User: How can a nanobody grip a surface that mixes greasy and aromatic side chains with charged ones? That is the problem posed by this site on a DUF433 domain-containing protein from Truepera sp.

The target sequence is: MAIALEPIPLPLTADEHGVVRVTGTRVPIDFIVYDYRNGATAEDIVEHYPTLKLSDVHAVLSYYLEHRREVDAYVAEQEGLANAKRHEVERAYQRKDLRERLLARLQNPPPDSSR

The starting nanobody is: QVQLQESGGGLVQAGGSLTLSCAVSGLTDDINGVGWFRQAPGKEREFVAAIRSILGLTYYTDSVKGRFTISRDNAKNTVFLQMNSLKPEDTAVYYCAASRSANPRGSRQPEKYDYWGQGTQVTVSS

Co-folded model of the target and the binder:
Amino acid sequence: MAIALEPIPLPLTADEHGVVRVTGTRVPIDFIVYDYRNGATAEDIVEHYPTLKLSDVHAVLSYYLEHRREVDAYVAEQEGLANAKRHEVERAYQRKDLRERLLARLQNPPPDSSR
Amino acid sequence: QVQLQESGGGLVQAGGSLTLSCAVSGLTDDINGVGWFRQAPGKEREFVAAIRSILGLTYYTDSVKGRFTISRDNAKNTVFLQMNSLKPEDTAVYYCAASRSANPRGSRQPEKYDYWGQGTQVTVSS
């Protein structure tokens, strides 16, 4: 008796913003790749993201190993976008903090400078 | 250091079909997307279709959905645009373009493409 050999659908979907996630979940492929790079097994990854099915994690890792260059480039570019957003927030905070220090100085001048 | 050569253009009657080919050569390891754009006389260049390395994702402008199919033959470094049910409005110079960006978000934007072919004329007569 022969086993039927049907393709298993790849459980990855890209949204309109280009973010690739495990189909039916909010988990980006990036999170699976990061865990794998840090030595996580598929079972470890499911414990970390309990909405994932073990079979889906194995399928994603299999895809990653066969398409490492493309996935690594994708993950690196997504990481760059996240870092740029963090730096913009940090710069805005620094400008706000400087403004607040200047306003405080005008309201409460240092005693040495007035004397 | 990446070169793109289009072929397959020509004259065809409305309702007919053509297949465009884009041969990609040179240092192709950096290419993460290939797209087709077209420009009719007196009009701006517009997006037609793109295929990405990640997931093999494909994108189409609305006016060609269901009629055009983009595909890739990695063994030959060739991207194809199958054009069926051609209309006179499809008449244009078709350009192949390649992108180093790994982010699929910019696939429709010509400024996200780093290398461009010379173009091939497609003329659809009524």
């Amino acid at each position: 008796m022969a086993i039927a050999l049907e393709p298993i659908p790849l459980p990855l979907t890209a949204d309109e913003h280009g973010v690739v996630r495990v189909t039916g979940t909010r988990v980006p492929i990036d999170f699976i790749v990061y865990d794998y790079r840090n030595g996580a097994t598929a079972e470890d990854i499911v414990e970390h993201y309990p909405t994932l099915k073990l079979s889906d994690v194995h399928a994603v890792l299999s895809y990653y190993l066969e398409h490492r260059r493309e996935v690594d480039a994708y993950v690196a570019e997504q990481e760059g976008l996240a870092n740029a957003k963090r730096h913009e927030v940090e710069r805005a905070y620094q400008r706000k903090d400087l403004r607040e220090r200047l306003l405080a100085r005008l309201q409460n001048p240092p005693p040495d400078s007035s004397r | 250091q990446v070169q793109l050569q289009e072929s397959g253009g020509g004259l065809v009657q409305a309702g007919g079909s053509l297949t465009l080919s884009c041969a990609v050569s040179g240092l192709t390891d950096d290419i993460n997307g290939v797209g087709w754009f077209r420009q009719a006389p007196g009009k701006e260049r517009e997006f037609v279709a793109a295929i990405r390395s990640i997931l093999g994702l494909t994108y189409y402008t609305d006016s060609v959905k269901g009629r055009f199919t983009i595909s890739r033959d990695n063994a030959k470094n060739t991207v194809f645009l199958q054009m069926n049910s051609l209309k006179p409005e499809d008449t244009a110079v078709y350009y192949c373009a390649a992108s180093r960006s790994a982010n699929p978000r910019g696939s429709r934007q010509p400024e996200k493409y780093d290398y461009w072919g010379q173009g091939t004329q497609v003329t659809v007569s009524s």

Model: It has to cover the nonpolar groups while leaving the charged ones with partners or water. All the structures here are models of the complex, and every binding outcome is a prediction drawn from them, not a measurement. Numbering runs sequentially along each chain, without an antibody scheme.

Initially, the binder's CDR2 sets Ile54 against target Val71 and Tyr74, and Leu55 against Leu12, Val20 and Tyr63. CDR3 lies across target His17, Gly18, Ala73, Tyr74 and Glu77, while CDR1 reaches Arg69.

User: What does Asn32Ile do in CDR1?

Model: It is predicted to bind much more weakly. Binder Asn32 only grazes target Arg69 and Ala73, and the variant cannot be placed reliably on the target. Isoleucine may suit the charged neighborhood poorly or disturb the loop, but such light contacts do not settle it.

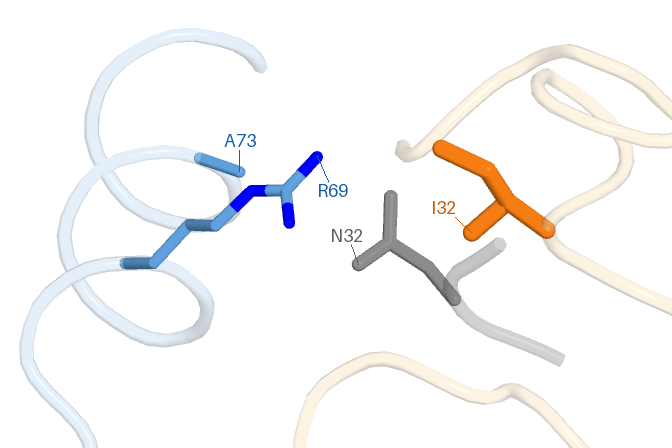
Asn32Ile near target Arg69 and Ala73, with the old side chain in gray, the new one in orange and target residues in blue. Each close-up shows one of several predicted models, with close polar atoms joined by dashes; the description keeps to bonds found in a majority of the models.

User: And Ser53Tyr+Ser107Ala?

Model: The pair gives a predicted gain and becomes the parent sequence. In CDR2, Ser53 rests against target Glu70, whereas Tyr53 brushes Tyr63, Arg69 and Glu70. The backbone of binder Ile31 also gains a hydrogen bond to Arg69. Position 107 in CDR3 has no lasting target contact either way. The tyrosine may help seat CDR1, though neither mutation can be credited separately.

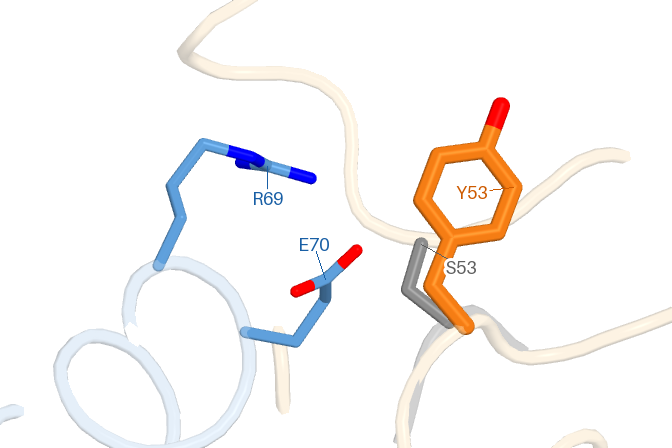
Ser53Tyr beside target Arg69 and Glu70.

User: How does Ile54Leu compare with that parent?

Model: It is predicted to be neutral, so Ile54 stays. Leucine keeps the contacts with target Val71 and Tyr74 and adds Glu70. The two isomers apparently cover this nonpolar patch about equally well.

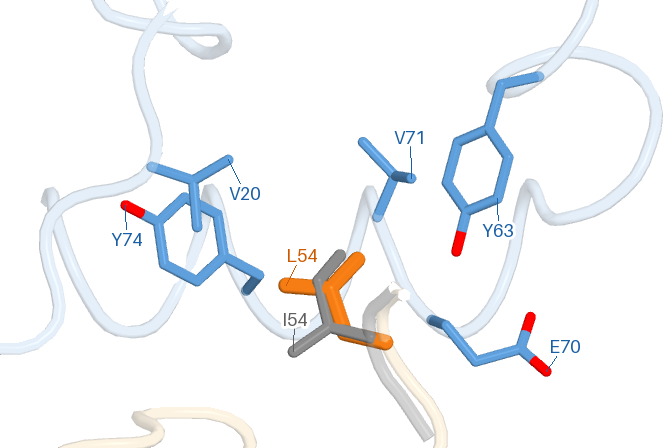
Ile54Leu among target Val20, Tyr63, Glu70, Val71 and Tyr74.

User: What about Tyr53Arg+Ile54Leu?

Model: That is a large predicted loss. Leu54 still meets target Val71 and Tyr74, and Arg53 lies against Glu70, but binder Ile31 and Asn32 both lose hydrogen bonds to Arg69. Since Ile54Leu alone is computed to be neutral, suspicion falls on the arginine, whose positive charge near target Arg69 may unsettle the CDR1 contacts.

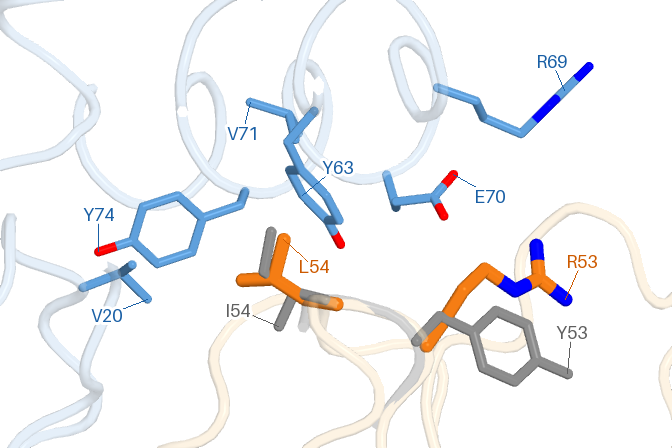
Tyr53Arg+Ile54Leu with target Val20, Tyr63, Arg69, Glu70, Val71 and Tyr74.

User: How does Thr58Ile+Arg105Leu fare?

Model: This variant is predicted to bind more tightly and is the new parent sequence. Position 58 in CDR2 stays clear of steady target contact. In CDR3, Leu105 leans on target His17 as the arginine does. Removing a long, charged side chain there might help, but the contacts show no clear cause, and either mutation could be responsible.

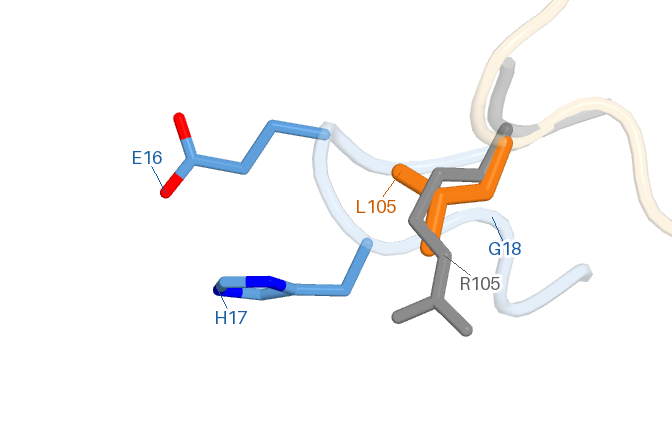
Arg105Leu beside target Glu16, His17 and Gly18.

User: What happens with two aromatics in CDR2, Ile54Tyr+Leu57Phe?

Model: Predicted binding is far worse, and the parent stands. There, Ile54 fits against target Val71 and Tyr74, and Leu57 skims Ala14. The variant has no dependable binding geometry. A tyrosine ring may be too bulky for the space at 54, although the phenylalanine could also contribute.

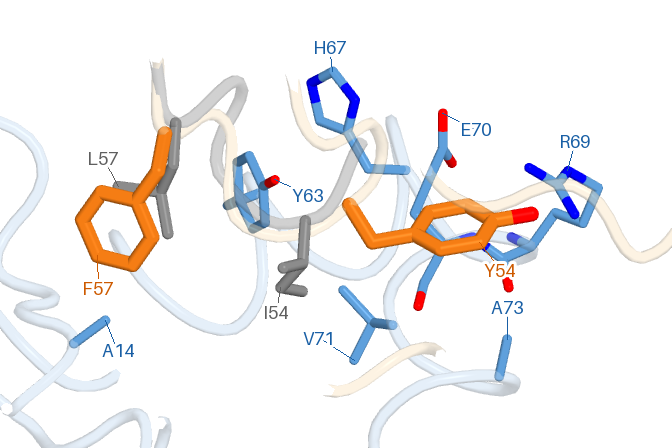
Ile54Tyr+Leu57Phe laid onto the earlier design's pose, with target Ala14, Tyr63, His67, Arg69, Glu70, Val71 and Ala73.

User: What does a negative charge do, with Tyr53Asp?

Model: It is computed to be unfavorable, so Tyr53 remains. Aspartate replaces the tyrosine's light contacts with a salt bridge to target Arg69, and binder Asn103 gains contact with Tyr74 and a hydrogen bond to Glu77. However, binder Ile31 loses its backbone hydrogen bond to Arg69, and Ala102 loses contact with Tyr74.

A salt bridge need not repay what it displaces. Both variants with a charge at 53 lose that Ile31 bond, suggesting that a neutral residue better suits a spot near both Arg69 and Glu70.

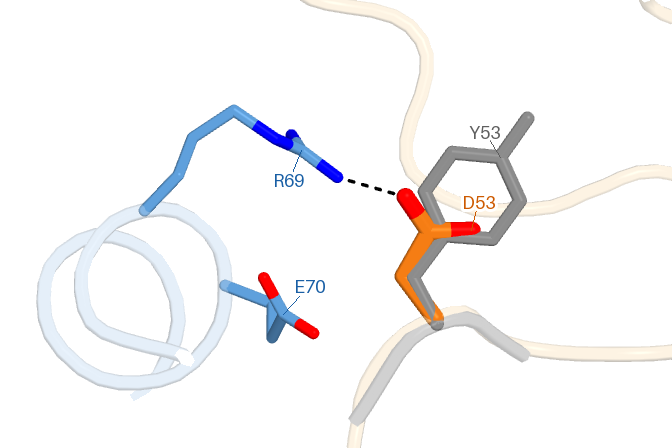
Tyr53Asp next to target Arg69 and Glu70.

User: And Asn103Pro in CDR3?

Model: The prediction is strongly deleterious. Binder Asn103 hydrogen-bonds to target Gln78, and with proline no convincing complex emerges. Proline removes the side-chain amide and restricts the backbone just before Pro104, so both the bond and the loop's shape may suffer.

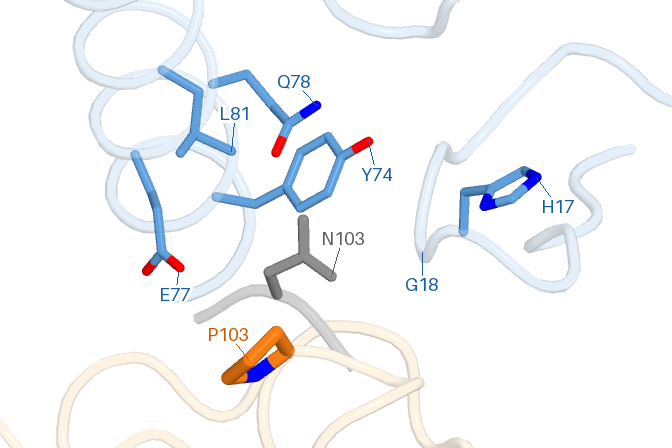
Asn103Pro laid onto the earlier design's pose, with target His17, Gly18, Tyr74, Glu77, Gln78 and Leu81.

User: Does Arg100Lys matter?

Model: Predicted binding is essentially unchanged, and the parent keeps its arginine. Arg100 in CDR3 only glances off target Glu77, and lysine makes no consistent contact. The charge is preserved, and there seems to be little interaction to lose.

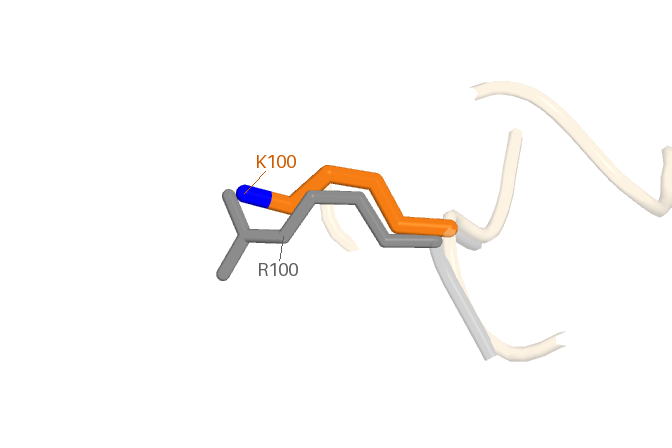
Arg100Lys, with no target residue close enough to be drawn.

User: What about Leu57Pro?

Model: It is predicted to bind far worse. Binder Leu57 has only a faint contact with target Ala14, yet the variant finds no well-defined position on the target. That contact hardly explains so large an effect. More plausibly, proline distorts the CDR2 backbone that presents Ile54 and Leu55.

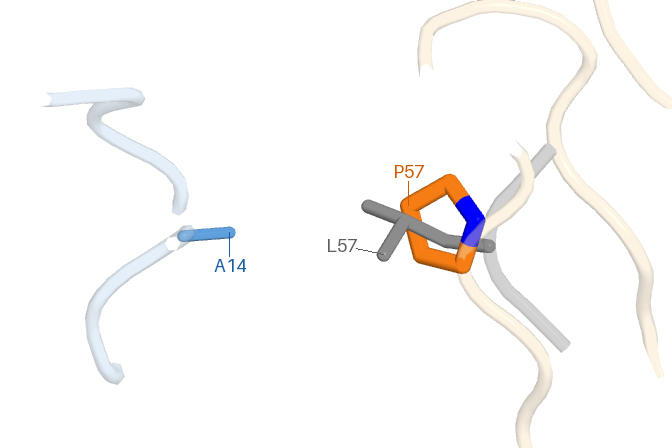
Leu57Pro near target Ala14.

User: What comes of Ala102Val+Leu105Ser?

Model: A large predicted loss follows, so neither is kept. Binder Ala102 nestles against target Ala73 and Tyr74 while its backbone hydrogen-bonds to Glu77, and Leu105 touches His17. The variant's placement is too uncertain to assign new contacts. Branched valine could crowd the target helix, but its effect cannot be separated from the serine's.

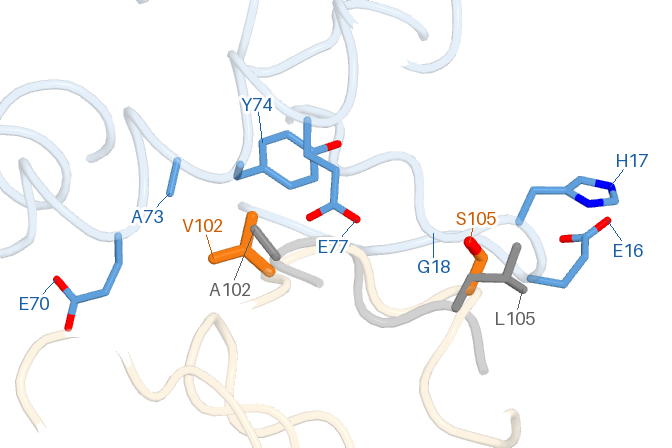
Ala102Val+Leu105Ser with target Glu16, His17, Gly18, Glu70, Ala73, Tyr74 and Glu77.

User: And Leu105Gly by itself?

Model: It is predicted to be beneficial and is carried into the parent sequence. The leucine's contact with target His17 gives way to a light approach to Glu16, His17 and Gly18. A side chain is thus apparently unnecessary here. Glycine may let CDR3 adopt a more comfortable conformation beside this target loop.

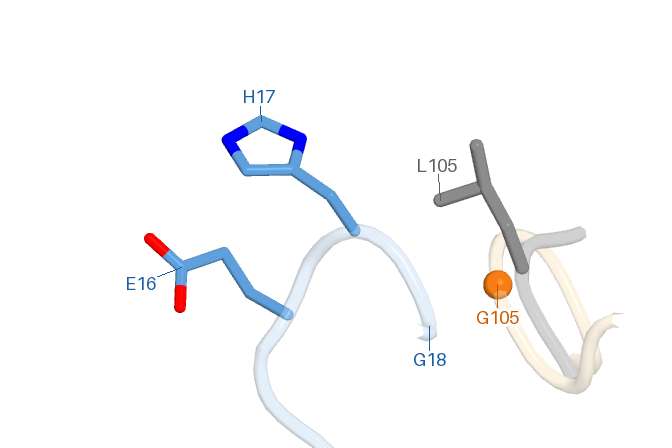
Leu105Gly alongside target Glu16, His17 and Gly18.

User: How does Ile54Arg do?

Model: The variant is predicted to bind much more weakly. Binder Ile54 covers target Val71 and Tyr74, and with arginine the modeled complex becomes unreliable. Burying a long, charged side chain on that patch is probably costly. Together with the leucine and tyrosine variants, this suggests a preference for medium-sized aliphatic residues.

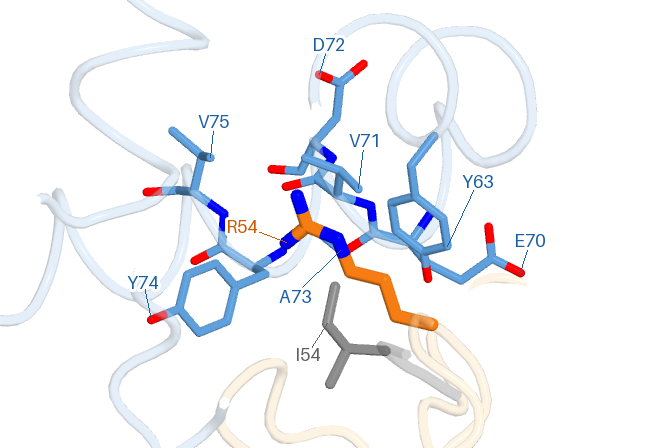
Ile54Arg laid onto the earlier design's pose, with target Tyr63, Glu70, Val71, Asp72, Ala73, Tyr74 and Val75.

User: What about Leu55Met+Gly105Arg?

Model: Together they are computed to be highly unfavorable, leaving the parent as it is. Met55 retains the leucine's contacts with target Leu12 and Val20 and the backbone hydrogen bond to Tyr63. It reaches Leu10 and Thr13 but no longer packs against Tyr63. Arg105 presses on His17, where glycine only comes close.

The arginine undoes a glycine that is predicted to help, and flexible methionine may fit less snugly than leucine. How the loss divides between them is unknown.

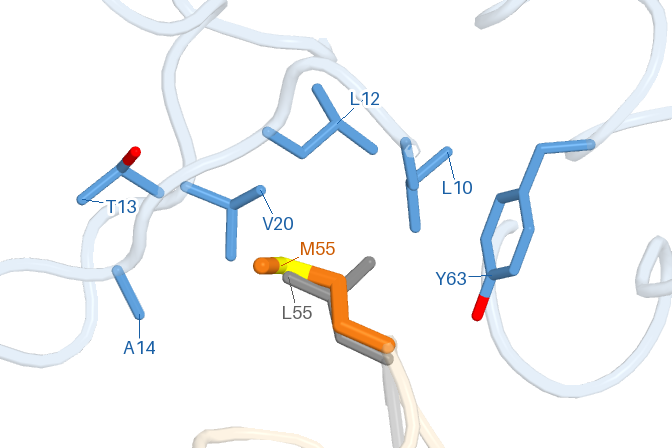
Leu55Met among target Leu10, Leu12, Thr13, Ala14, Val20 and Tyr63.

User: And Ala102Ser?

Model: It is predicted to bind worse, so Ala102 stays. Serine keeps the alanine's contacts with target Ala73 and Tyr74 and its backbone bond to Glu77. It also adds hydrogen bonds to Glu77 and to the backbone of Ala73 and Tyr74. These may not repay the cost of stripping water from a hydroxyl in so close a fit.

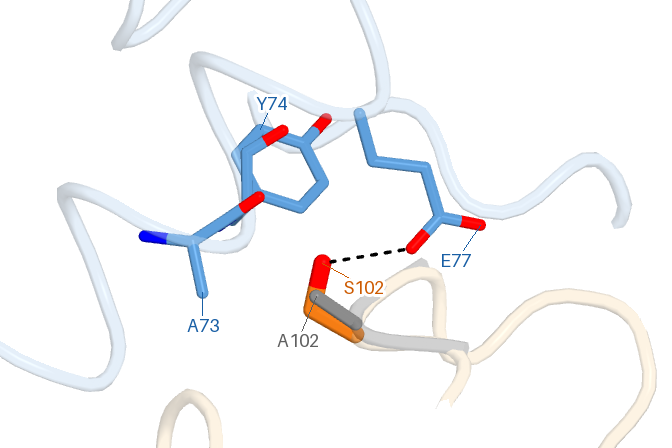
Ala102Ser against target Ala73, Tyr74 and Glu77.

User: Which design comes out best overall?

Model: The one carrying Ser53Tyr+Thr58Ile+Arg105Gly+Ser107Ala. It is predicted to bind far more tightly than the starting nanobody, with a confidently modeled interface.

Its sequence is: QVQLQESGGGLVQAGGSLTLSCAVSGLTDDINGVGWFRQAPGKEREFVAAIRYILGLIYYTDSVKGRFTISRDNAKNTVFLQMNSLKPEDTAVYYCAASRSANPGGARQPEKYDYWGQGTQVTVSS

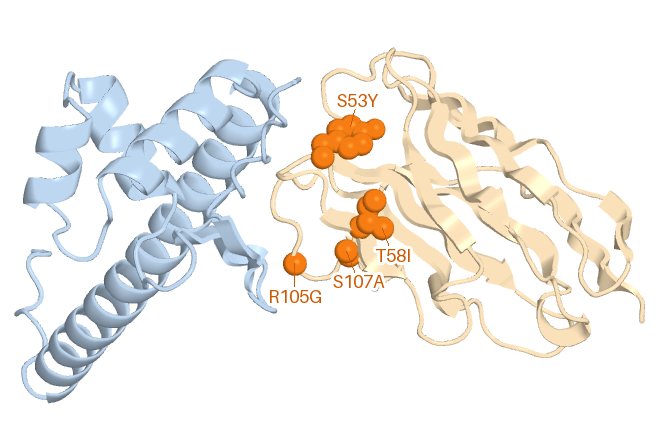
The whole final complex, with the target in pale blue, the binder in pale orange and side chains that differ from the start as orange spheres.

User: So what does this target want from a binder?

Model: The predictions favor a compact nonpolar core with polar contacts around it. Binder position 54 suits isoleucine or leucine against target Val71 and Tyr74. Leu55 covers Leu12, Val20 and Tyr63, with a backbone hydrogen bond to Tyr63.

In CDR3, small, nonpolar Ala102 fits against target Ala73 and Tyr74, and Pro104 meets Gly18 and Tyr74. Binder Ser101 and the Ala102 backbone hydrogen-bond to target Glu77, as Asn103 does to Gln78, while framework Lys76 forms a salt bridge with target Glu70. At the edges, the predictions favor Asn32, an uncharged tyrosine at 53 and glycine at 105.

They disfavor charge at 53 or 54, proline at 57 or 103, isoleucine at 32 and serine at 102. Extra bulk at 54, 102 or 105 also looks risky, though that rests partly on paired mutations. On this surface, an added hydrogen bond or salt bridge is no guarantee of tighter predicted binding.